# Side-chain swaps in a minibinder against a thioredoxin domain-containing protein

The target was a thioredoxin domain-containing protein from unclassified Planctomycetota, possibly just one domain of it. The site lay along a helix near its N-terminus and the neighbouring loops, facing helices 1 and 3 of a 93-residue minibinder.

Target sequence: MQIEISASWLKVQAALALDNPVDKARASGKPTLVELGASGCIPCDMMQPILEALRKKYGEKINIIFVHVGQEQILGARYGIQAIPVQIFFDKNGKEFFRHVGFFPQEEVEKKLSEMGVK

Starting binder: SLKAKRRRLKAKVRLYRKVVSLMIRIFKKKGSKKAKELIKKLEKFAKKFKAVKSEKELKKVIEEFRKTNREAMKVVNEVKEEQLAEKRKARAQ

Here is the predicted structure of the unmutated complex.
């Protein structure tokens, strides 16, 4: 049976989750926006140009990270993801400020960033 | 400090070398053509991680490695799908 492979594979993925960009960003002293999603998910795909526009607009003022939950299953489980996409907003101290499930229009994202003190 | 940065670099290199070693052991048990191709790539990464001397270089090697991890994940998922298909056949008799 393939039970041994599944357990060893989980060890590999758990070790990789120790070095993840979300933990780094939350410790950086900068606000962080995390999108958890996947490719081929329509609202996730609709968020991609919004995330890119936000990267251009805010630059180094904030961290913007996309997490593919199929590739980062441990990380997705850590944040309690049951539906995608999810946007999680972390303040400069790395604390969760707000989260939204589904498509989130750019003006609403910018509104939440403003509420966190970004520009 | 520089000392702390070098310590963190070495620790992260050690983590990825351990991960690569573990993945090689997993896929050696498979014996399939895809597993053998993955092992070749993983062995190259073992050398690359061992040779890393800077954080910038490590970041680049990690980015390349994560592409191979996605390939490896597909192989693992194919094994799971084969197991599910076998269970369905067994129930259908």
């Amino acid at each position: 049976m393939q039970i041994e492979i599944s357990a060893s594979w989980l060890k590999v993925q758990a070790a990789l989750a120790l070095d993840n960009p979300v933990d780094k960003a939350r410790a950086s002293g900068k606000p962080t926006l995390v999108e958890l999603g996947a490719s081929g998910c329509i609202p996730c795909d609709m968020m991609q140009p919004i995330l890119e526009a936000l990267r251009k607009k805010y630059g180094e003022k904030i961290n913007i990270i996309f997490v593919h939950v199929g590739q980062e299953q441990i990380l997705g489980a850590r944040y309690g993801i049951q539906a995608i996409p999810v946007q999680i907003f972390f303040d400069k101290n790395g604390k969760e400020f707000f989260r939204h499930v589904g498509f989130f229009p750019q003006e609403e994202v910018e509104k939440k960033l403003s509420e966190m003190g970004v520009k | 400090s520089l000392k702390a940065k070098r310590r963190r670099l070495k620790a992260k290199v050690r983590l990825y070398r351990k991960v690569v070693s573990l993945m090689i052991r997993i896929f050696k048990k498979k014996g399939s053509k895809k597993a053998k191709e993955l092992i070749k790539k993983l062995e190259k990464f073992a050398k690359k991680f061992k040779a890393v001397k800077s954080e910038k270089e490590l970041k680049k090697v990690i980015e390349e490695f994560r592409k191979t991890n996605r390939e490896a994940m597909k192989v693992v998922n194919e094994v799971k799908e084969e197991q599910l298909a076998e269970k369905r056949k067994a129930r259908a008799q």

All structures and binding outcomes here came from computation, not experiment. Each round made swaps in the reference, the best binder so far, and a variant replaced it only by scoring above it.

## Round 1: K12R+N69F+M73N

K12R+N69F+M73N scored far above the starting design and became the reference. Binder N69 had hydrogen-bonded to target Q13, whereas phenylalanine lay against target W9 and L16. Binder N73 kept methionine's contacts with target W9 and Q71 and added a hydrogen bond to W9, while binder R12 preserved the salt bridge to target D19. Covering hydrophobic surface and giving the tryptophan a polar partner could both have helped, but neither was tested alone.

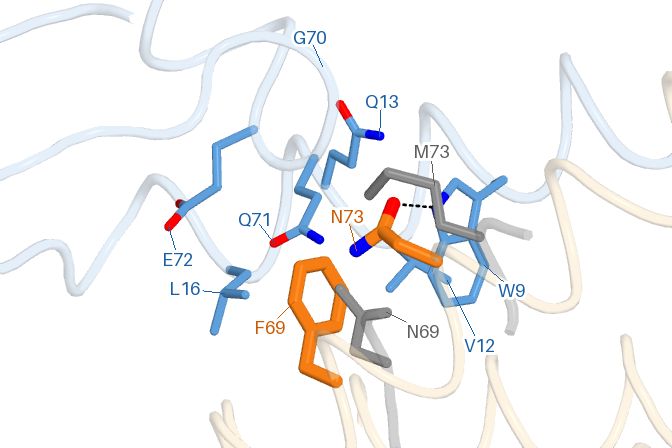
M73N and N69F near target W9, Q13, L16 and Q71, with old side chains gray, new ones orange and target residues blue. Only one of the repeated predictions is pictured each time, with dashes for its possible hydrogen bonds; only those that persist from model to model count as bonds in the text.

## Round 2: Y16F+F69L+A72T

Y16F+F69L+A72T came in below the reference. Without its hydroxyl, binder residue 16 lost its hydrogen bonds to the side chain and backbone of target D19. Binder L69 reached target L16 but not W9, and T72 gave up alanine's contact with that tryptophan. Any of these losses might have mattered.

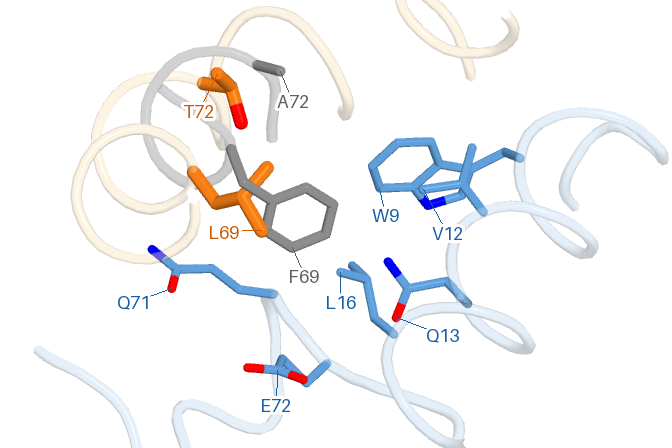
F69L and A72T beside target W9, V12 and L16.

## Round 3: R12L+K29A+V76A+K87E

With R12L+K29A+V76A+K87E, the design fell far below the reference. Leucine at binder position 12 touched target D19 but could not form arginine's salt bridge. Binder A76 still met target W9, position 29 had no lasting contact either way, and E87 only grazed target I3. The missing charge pair was a plausible cause, though it was not isolated.

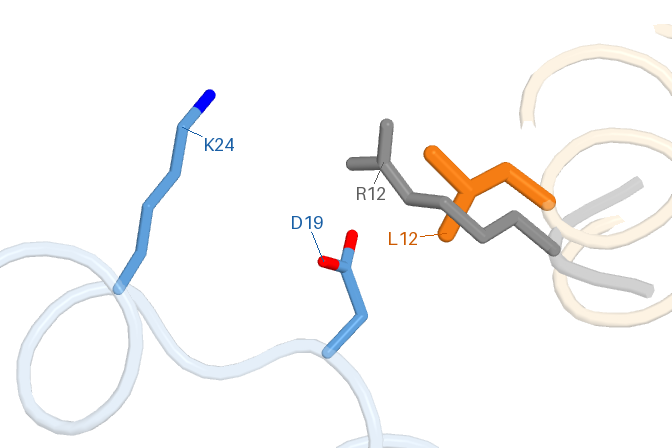
R12L with target D19 and K24.

## Round 4: R12H+A72M+V76F+K80Y

R12H+A72M+V76F+K80Y scored far below the reference, and no reliable complex emerged. Histidine, shorter and mostly neutral, was a doubtful substitute for binder R12 opposite target D19. Binder A72 and V76 had rested on target W9, and K80 on target S6, so larger residues there may have crowded the interface.

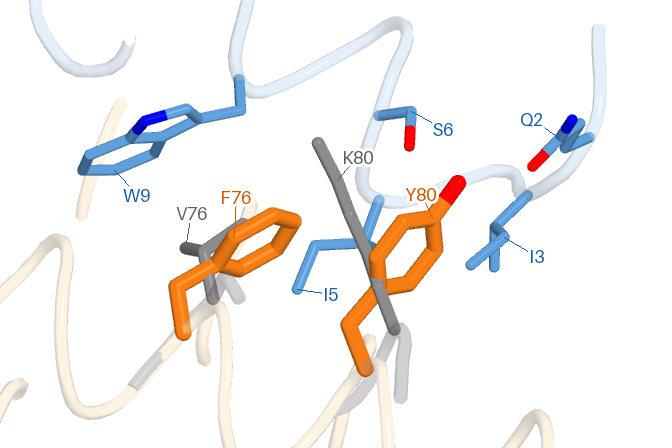
K80Y and V76F, overlaid on the reference pose, near target I5, S6 and W9.

## Round 5: R70V

The single swap R70V scored above the reference and was carried forward. Valine lay against target Q71, as arginine had, and binder V79 picked up a contact with target I5. Position 70 evidently did not need a long, charged side chain, although the contacts did little to explain the gain.

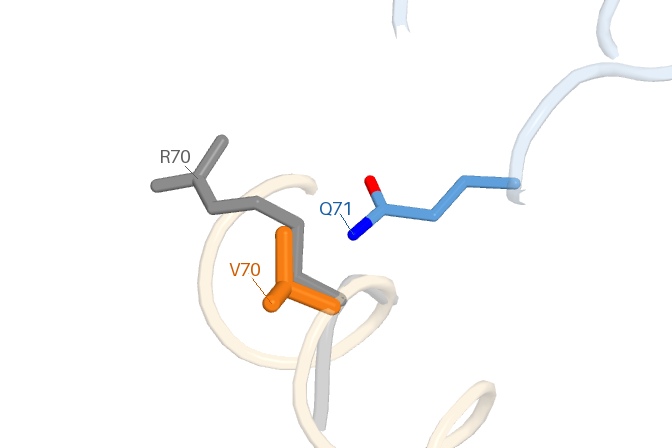
R70V beside target Q71.

## Round 6: R12E+R66L+K80R

R12E+R66L+K80R landed far below the reference, without a dependable pose. Binder R12 and R66 had formed salt bridges with target D19 and E72, respectively. The swaps removed both positive charges and put an acid where it would probably repel D19. K80R, at a position that had touched target S6, was chemically milder.

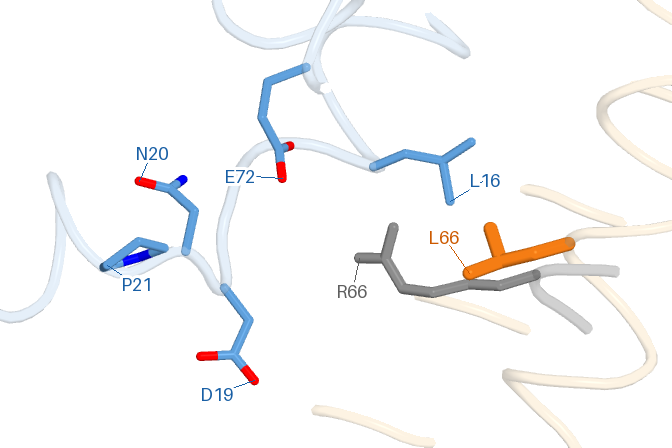
R66L near target L16, D19 and E72.

## Round 7: L22Y+K29H+K59E+A72G

L22Y+K29H+K59E+A72G took the design above the reference, and all four swaps were kept. Binder L22 had only brushed target K11 and V12, but tyrosine settled against both and against S8. Binder E59 made a salt bridge to target K24 where lysine had made no stable contact. Binder H29 skimmed target I3, and G72 retained just a light touch on target W9. Elsewhere, binder V19 and F65 gained contact with target L16. The broader ring and new charge pair were reasonable explanations, but credit stayed with the set.

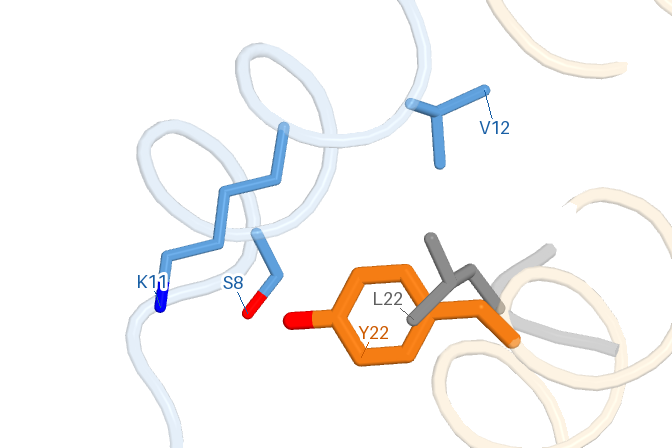
L22Y alongside target S8, K11 and V12.

## Round 8: F69M

On its own, F69M scored below the reference. The binder's phenylalanine had spanned target W9, V12, Q13, L16 and Q71. Methionine held the three hydrophobic partners but lost both glutamines, suggesting that the ring's breadth mattered as well as its nonpolar character.

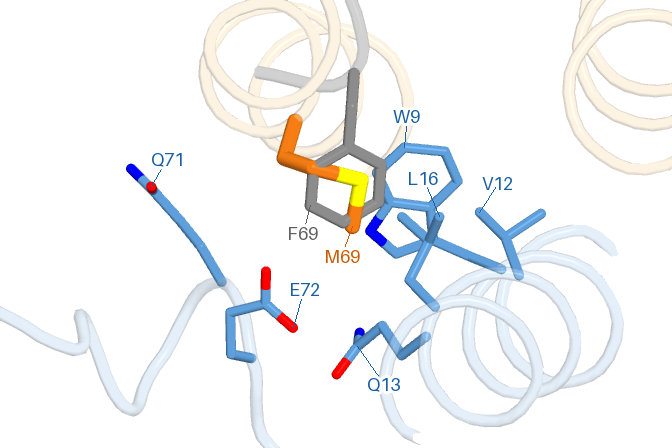
F69M among target W9, V12, Q13, L16 and Q71.

## Round 9: I26M

I26M scored about level with the reference, which stayed in place. Methionine covered the same target residues as isoleucine, I5, S8 and W9. This patch appeared to accept a sizeable nonpolar side chain whether branched or not.

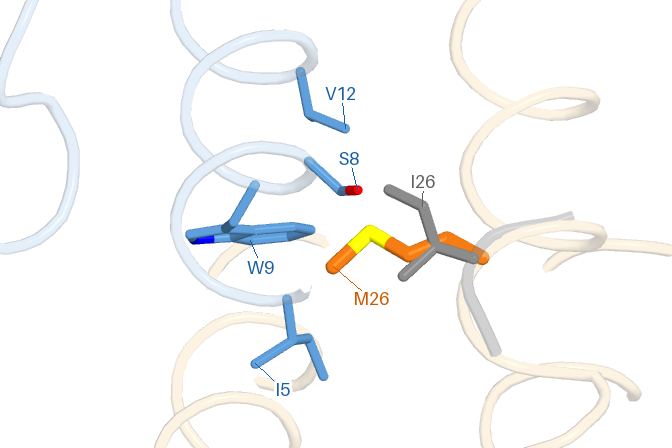
I26M against target I5, S8 and W9.

## Round 10: F69N+G72A+N73E

F69N+G72A+N73E dropped far below the reference. Binder N69 regained its hydrogen bond to target Q13 and touched W9, but left V12, L16 and Q71 uncovered. Binder E73 lost both the hydrogen bond to target W9 and the contact with Q71. Alanine at binder position 72 met the tryptophan more fully, as it had in earlier references. The swaps at 69 and 73, which overwrote two round 1 changes, were the likelier causes.

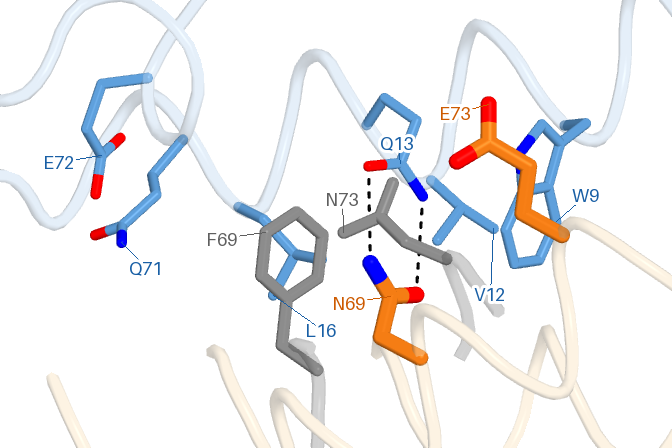
F69N and N73E near target W9, Q13, L16 and Q71.

## Round 11: G72Y

G72Y alone put the design far below the reference. The tyrosine rested on target W9, which glycine had hardly reached, but binder I26, F27 and F69 all lost their contacts with that residue. The added ring seemed to displace the side chains already surrounding the tryptophan, so one new contact came at the expense of a whole cluster.

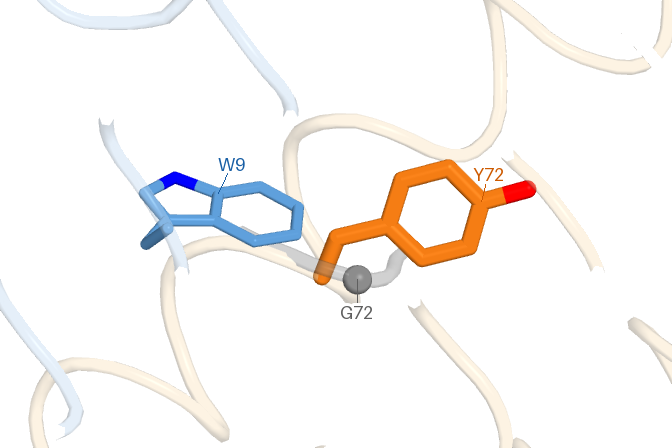
G72Y next to target W9.

## Round 12: I26V+E59Q+G72W

I26V+E59Q+G72W scored far below the reference and gave no trustworthy binding geometry. Valine shortened the binder side chain facing target I5, S8 and W9, and glutamine removed the charge paired with target K24. Given round 11, tryptophan at binder position 72 could well have crowded target W9, though the effects could not be separated.

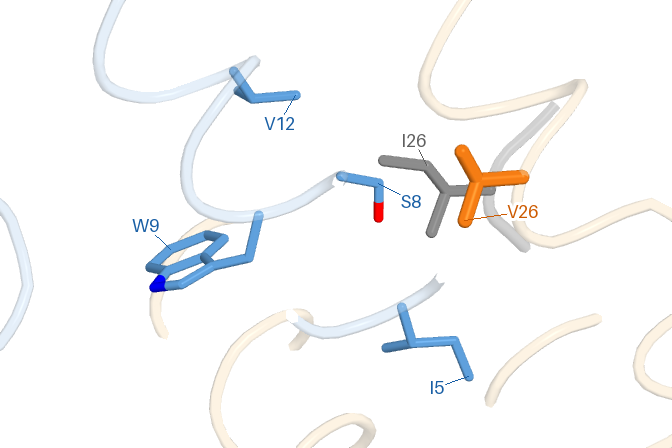
I26V near target I5, S8 and W9.

## Round 13: I26S

I26S finished below the reference. Serine hydrogen-bonded to target S8 but gave up isoleucine's packing against I5, S8 and W9, and binder V19 and F65 lost touch with target L16. Read alongside I26M, this suggested that nonpolar bulk was worth more here than a hydrogen bond.

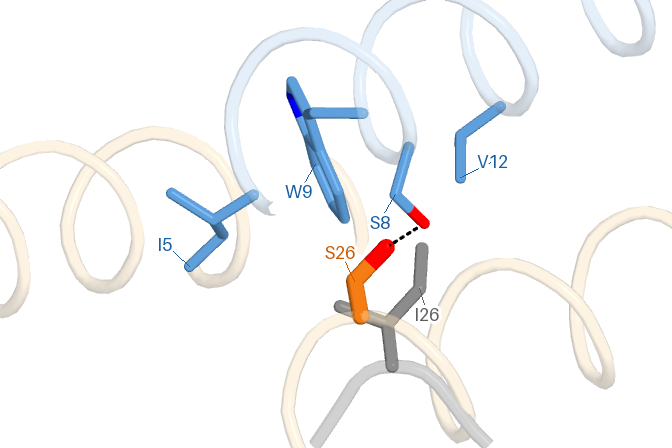
I26S with target I5, S8 and W9.

## Round 14: R12M+M23F+K80D

For R12M+M23F+K80D, the score was far below the reference and the pose was unresolved. Methionine at binder position 12 could not form a salt bridge with target D19. A rigid ring replaced binder M23, which had fitted against target W9 and V12, and may have been hard to accommodate. Binder K80 had made only glancing contact with target I5 and S6.

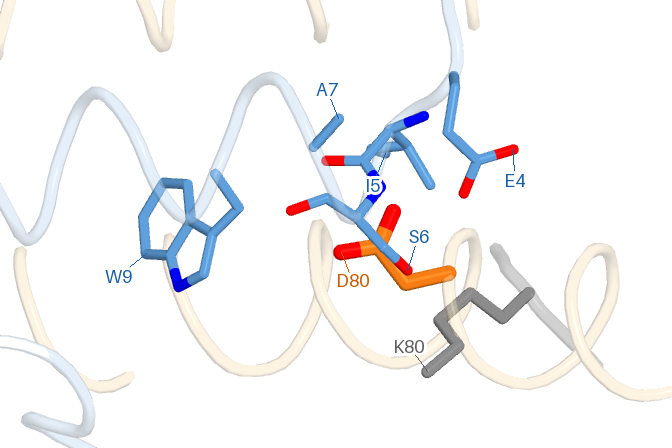
K80D, overlaid on the reference pose, near target E4, I5 and S6.

## Round 15: L15A+F27Y+Q83L

L15A+F27Y+Q83L ended far below the reference, with no credible placement on the target. Binder L15 had covered target A15 and L18, which alanine would struggle to do. F27Y added a hydroxyl to a ring that had lain on target W9, while binder Q83 had scarcely reached target Q2 and I5. Which swap did the damage remained open.

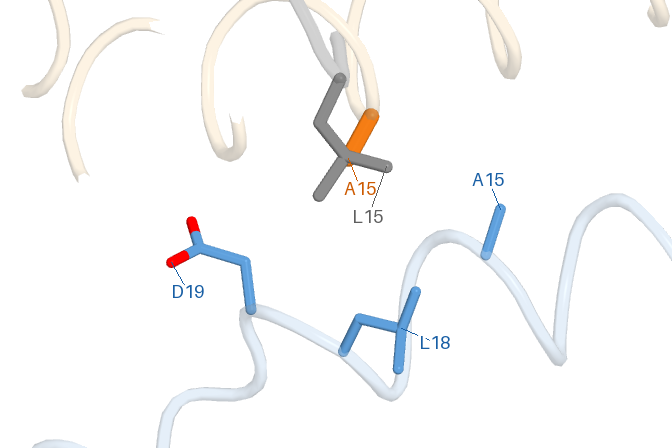
L15A, overlaid on the reference pose, beside target A15, L18 and D19.

## Round 16: Y22V+M23A+F27I

Y22V+M23A+F27I also scored far below the reference, and no convincing complex formed. Between them, the original binder residues had covered target S8, W9, K11 and V12. Each replacement was nonpolar but smaller, so together they probably left helix 1 too little bulk to meet the target helix.

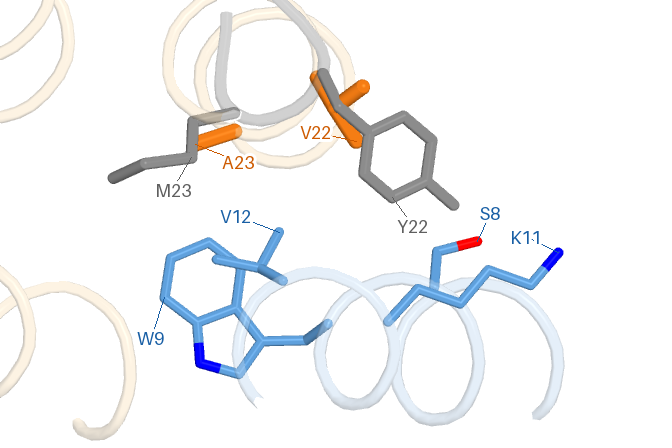
Y22V and M23A near target S8, W9, K11 and V12.

## Round 17: R12S+L15E+I26L+F69A

The combination R12S+L15E+I26L+F69A sat far below the reference, its pose uncertain. It removed the binder's charged partner for target D19, put an acid where leucine had met target A15 and L18, and cut away the ring spanning target W9 to L16. I26L looked conservative, but could not be judged in such company.

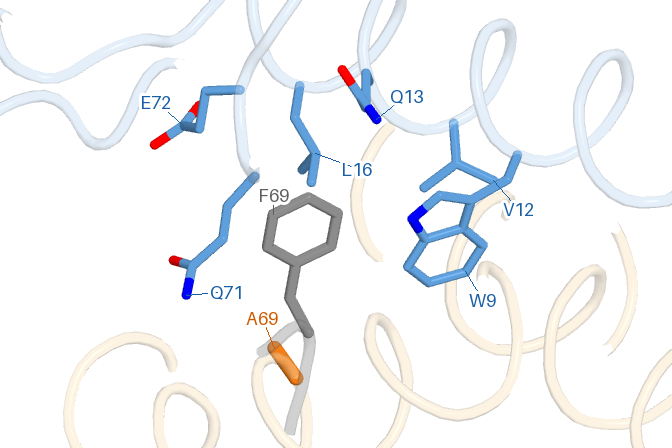
F69A, overlaid on the reference pose, with target W9, V12, Q13 and L16.

## Round 18: I26V+F27Y+R66M+K80E

I26V+F27Y+R66M+K80E scored far below the reference and could not be placed reliably. Two swaps altered binder residues that had flanked target W9, R66M removed the charge paired with target E72, and K80E reversed a charge near target I5 and S6. I26V and F27Y had each appeared in another low-scoring variant, but neither was tried alone.

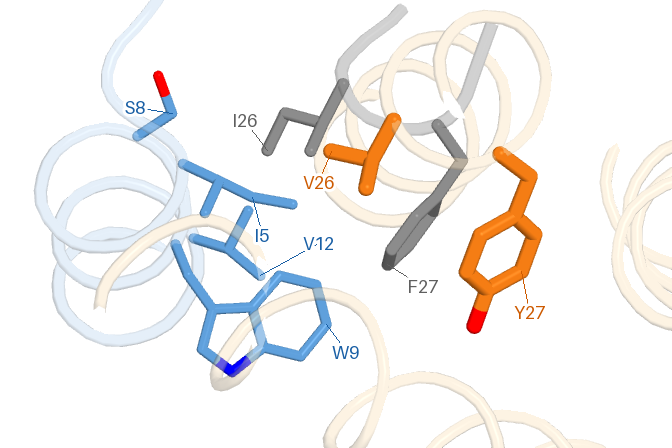
I26V and F27Y, overlaid on the reference pose, near target I5, S8 and W9.

## What the target wants from a binder

The round 7 design was the best overall. It carried K12R+L22Y+K29H+K59E+N69F+R70V+A72G+M73N, scored far above the start and had a confidently predicted interface.

Final binder: SLKAKRRRLKARVRLYRKVVSYMIRIFKHKGSKKAKELIKKLEKFAKKFKAVKSEKELEKVIEEFRKTFVEGNKVVNEVKEEQLAEKRKARAQ

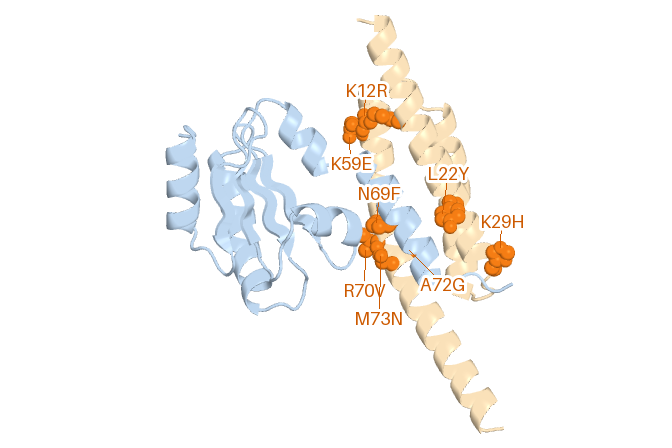
The final complex, with the target pale blue, the binder pale orange and side chains that differ from the start as orange spheres.

The predictions favored close nonpolar packing along target I5, W9, V12 and L16. Single swaps gave the clearest guidance for the binder: phenylalanine over methionine at 69, isoleucine or methionine over serine at 26, valine over arginine at 70, and glycine over tyrosine at 72. The best design filled out this surface with binder L15, V19, Y22, M23, F27, F65, V76 and V79, while N73 hydrogen-bonded to target W9.

Around that core, the predictions favored complementary polar groups, although this evidence came from combined swaps. Binder R12 and Y16 engaged target D19, binder R66 paired with target E72, and binder E59 with target K24. For predicted binding, the changes to avoid were removing the positive charge at binder position 12 or 66, shrinking several packing residues at once, and putting a bulky side chain at 72, where it appeared to push the other binder residues off target W9.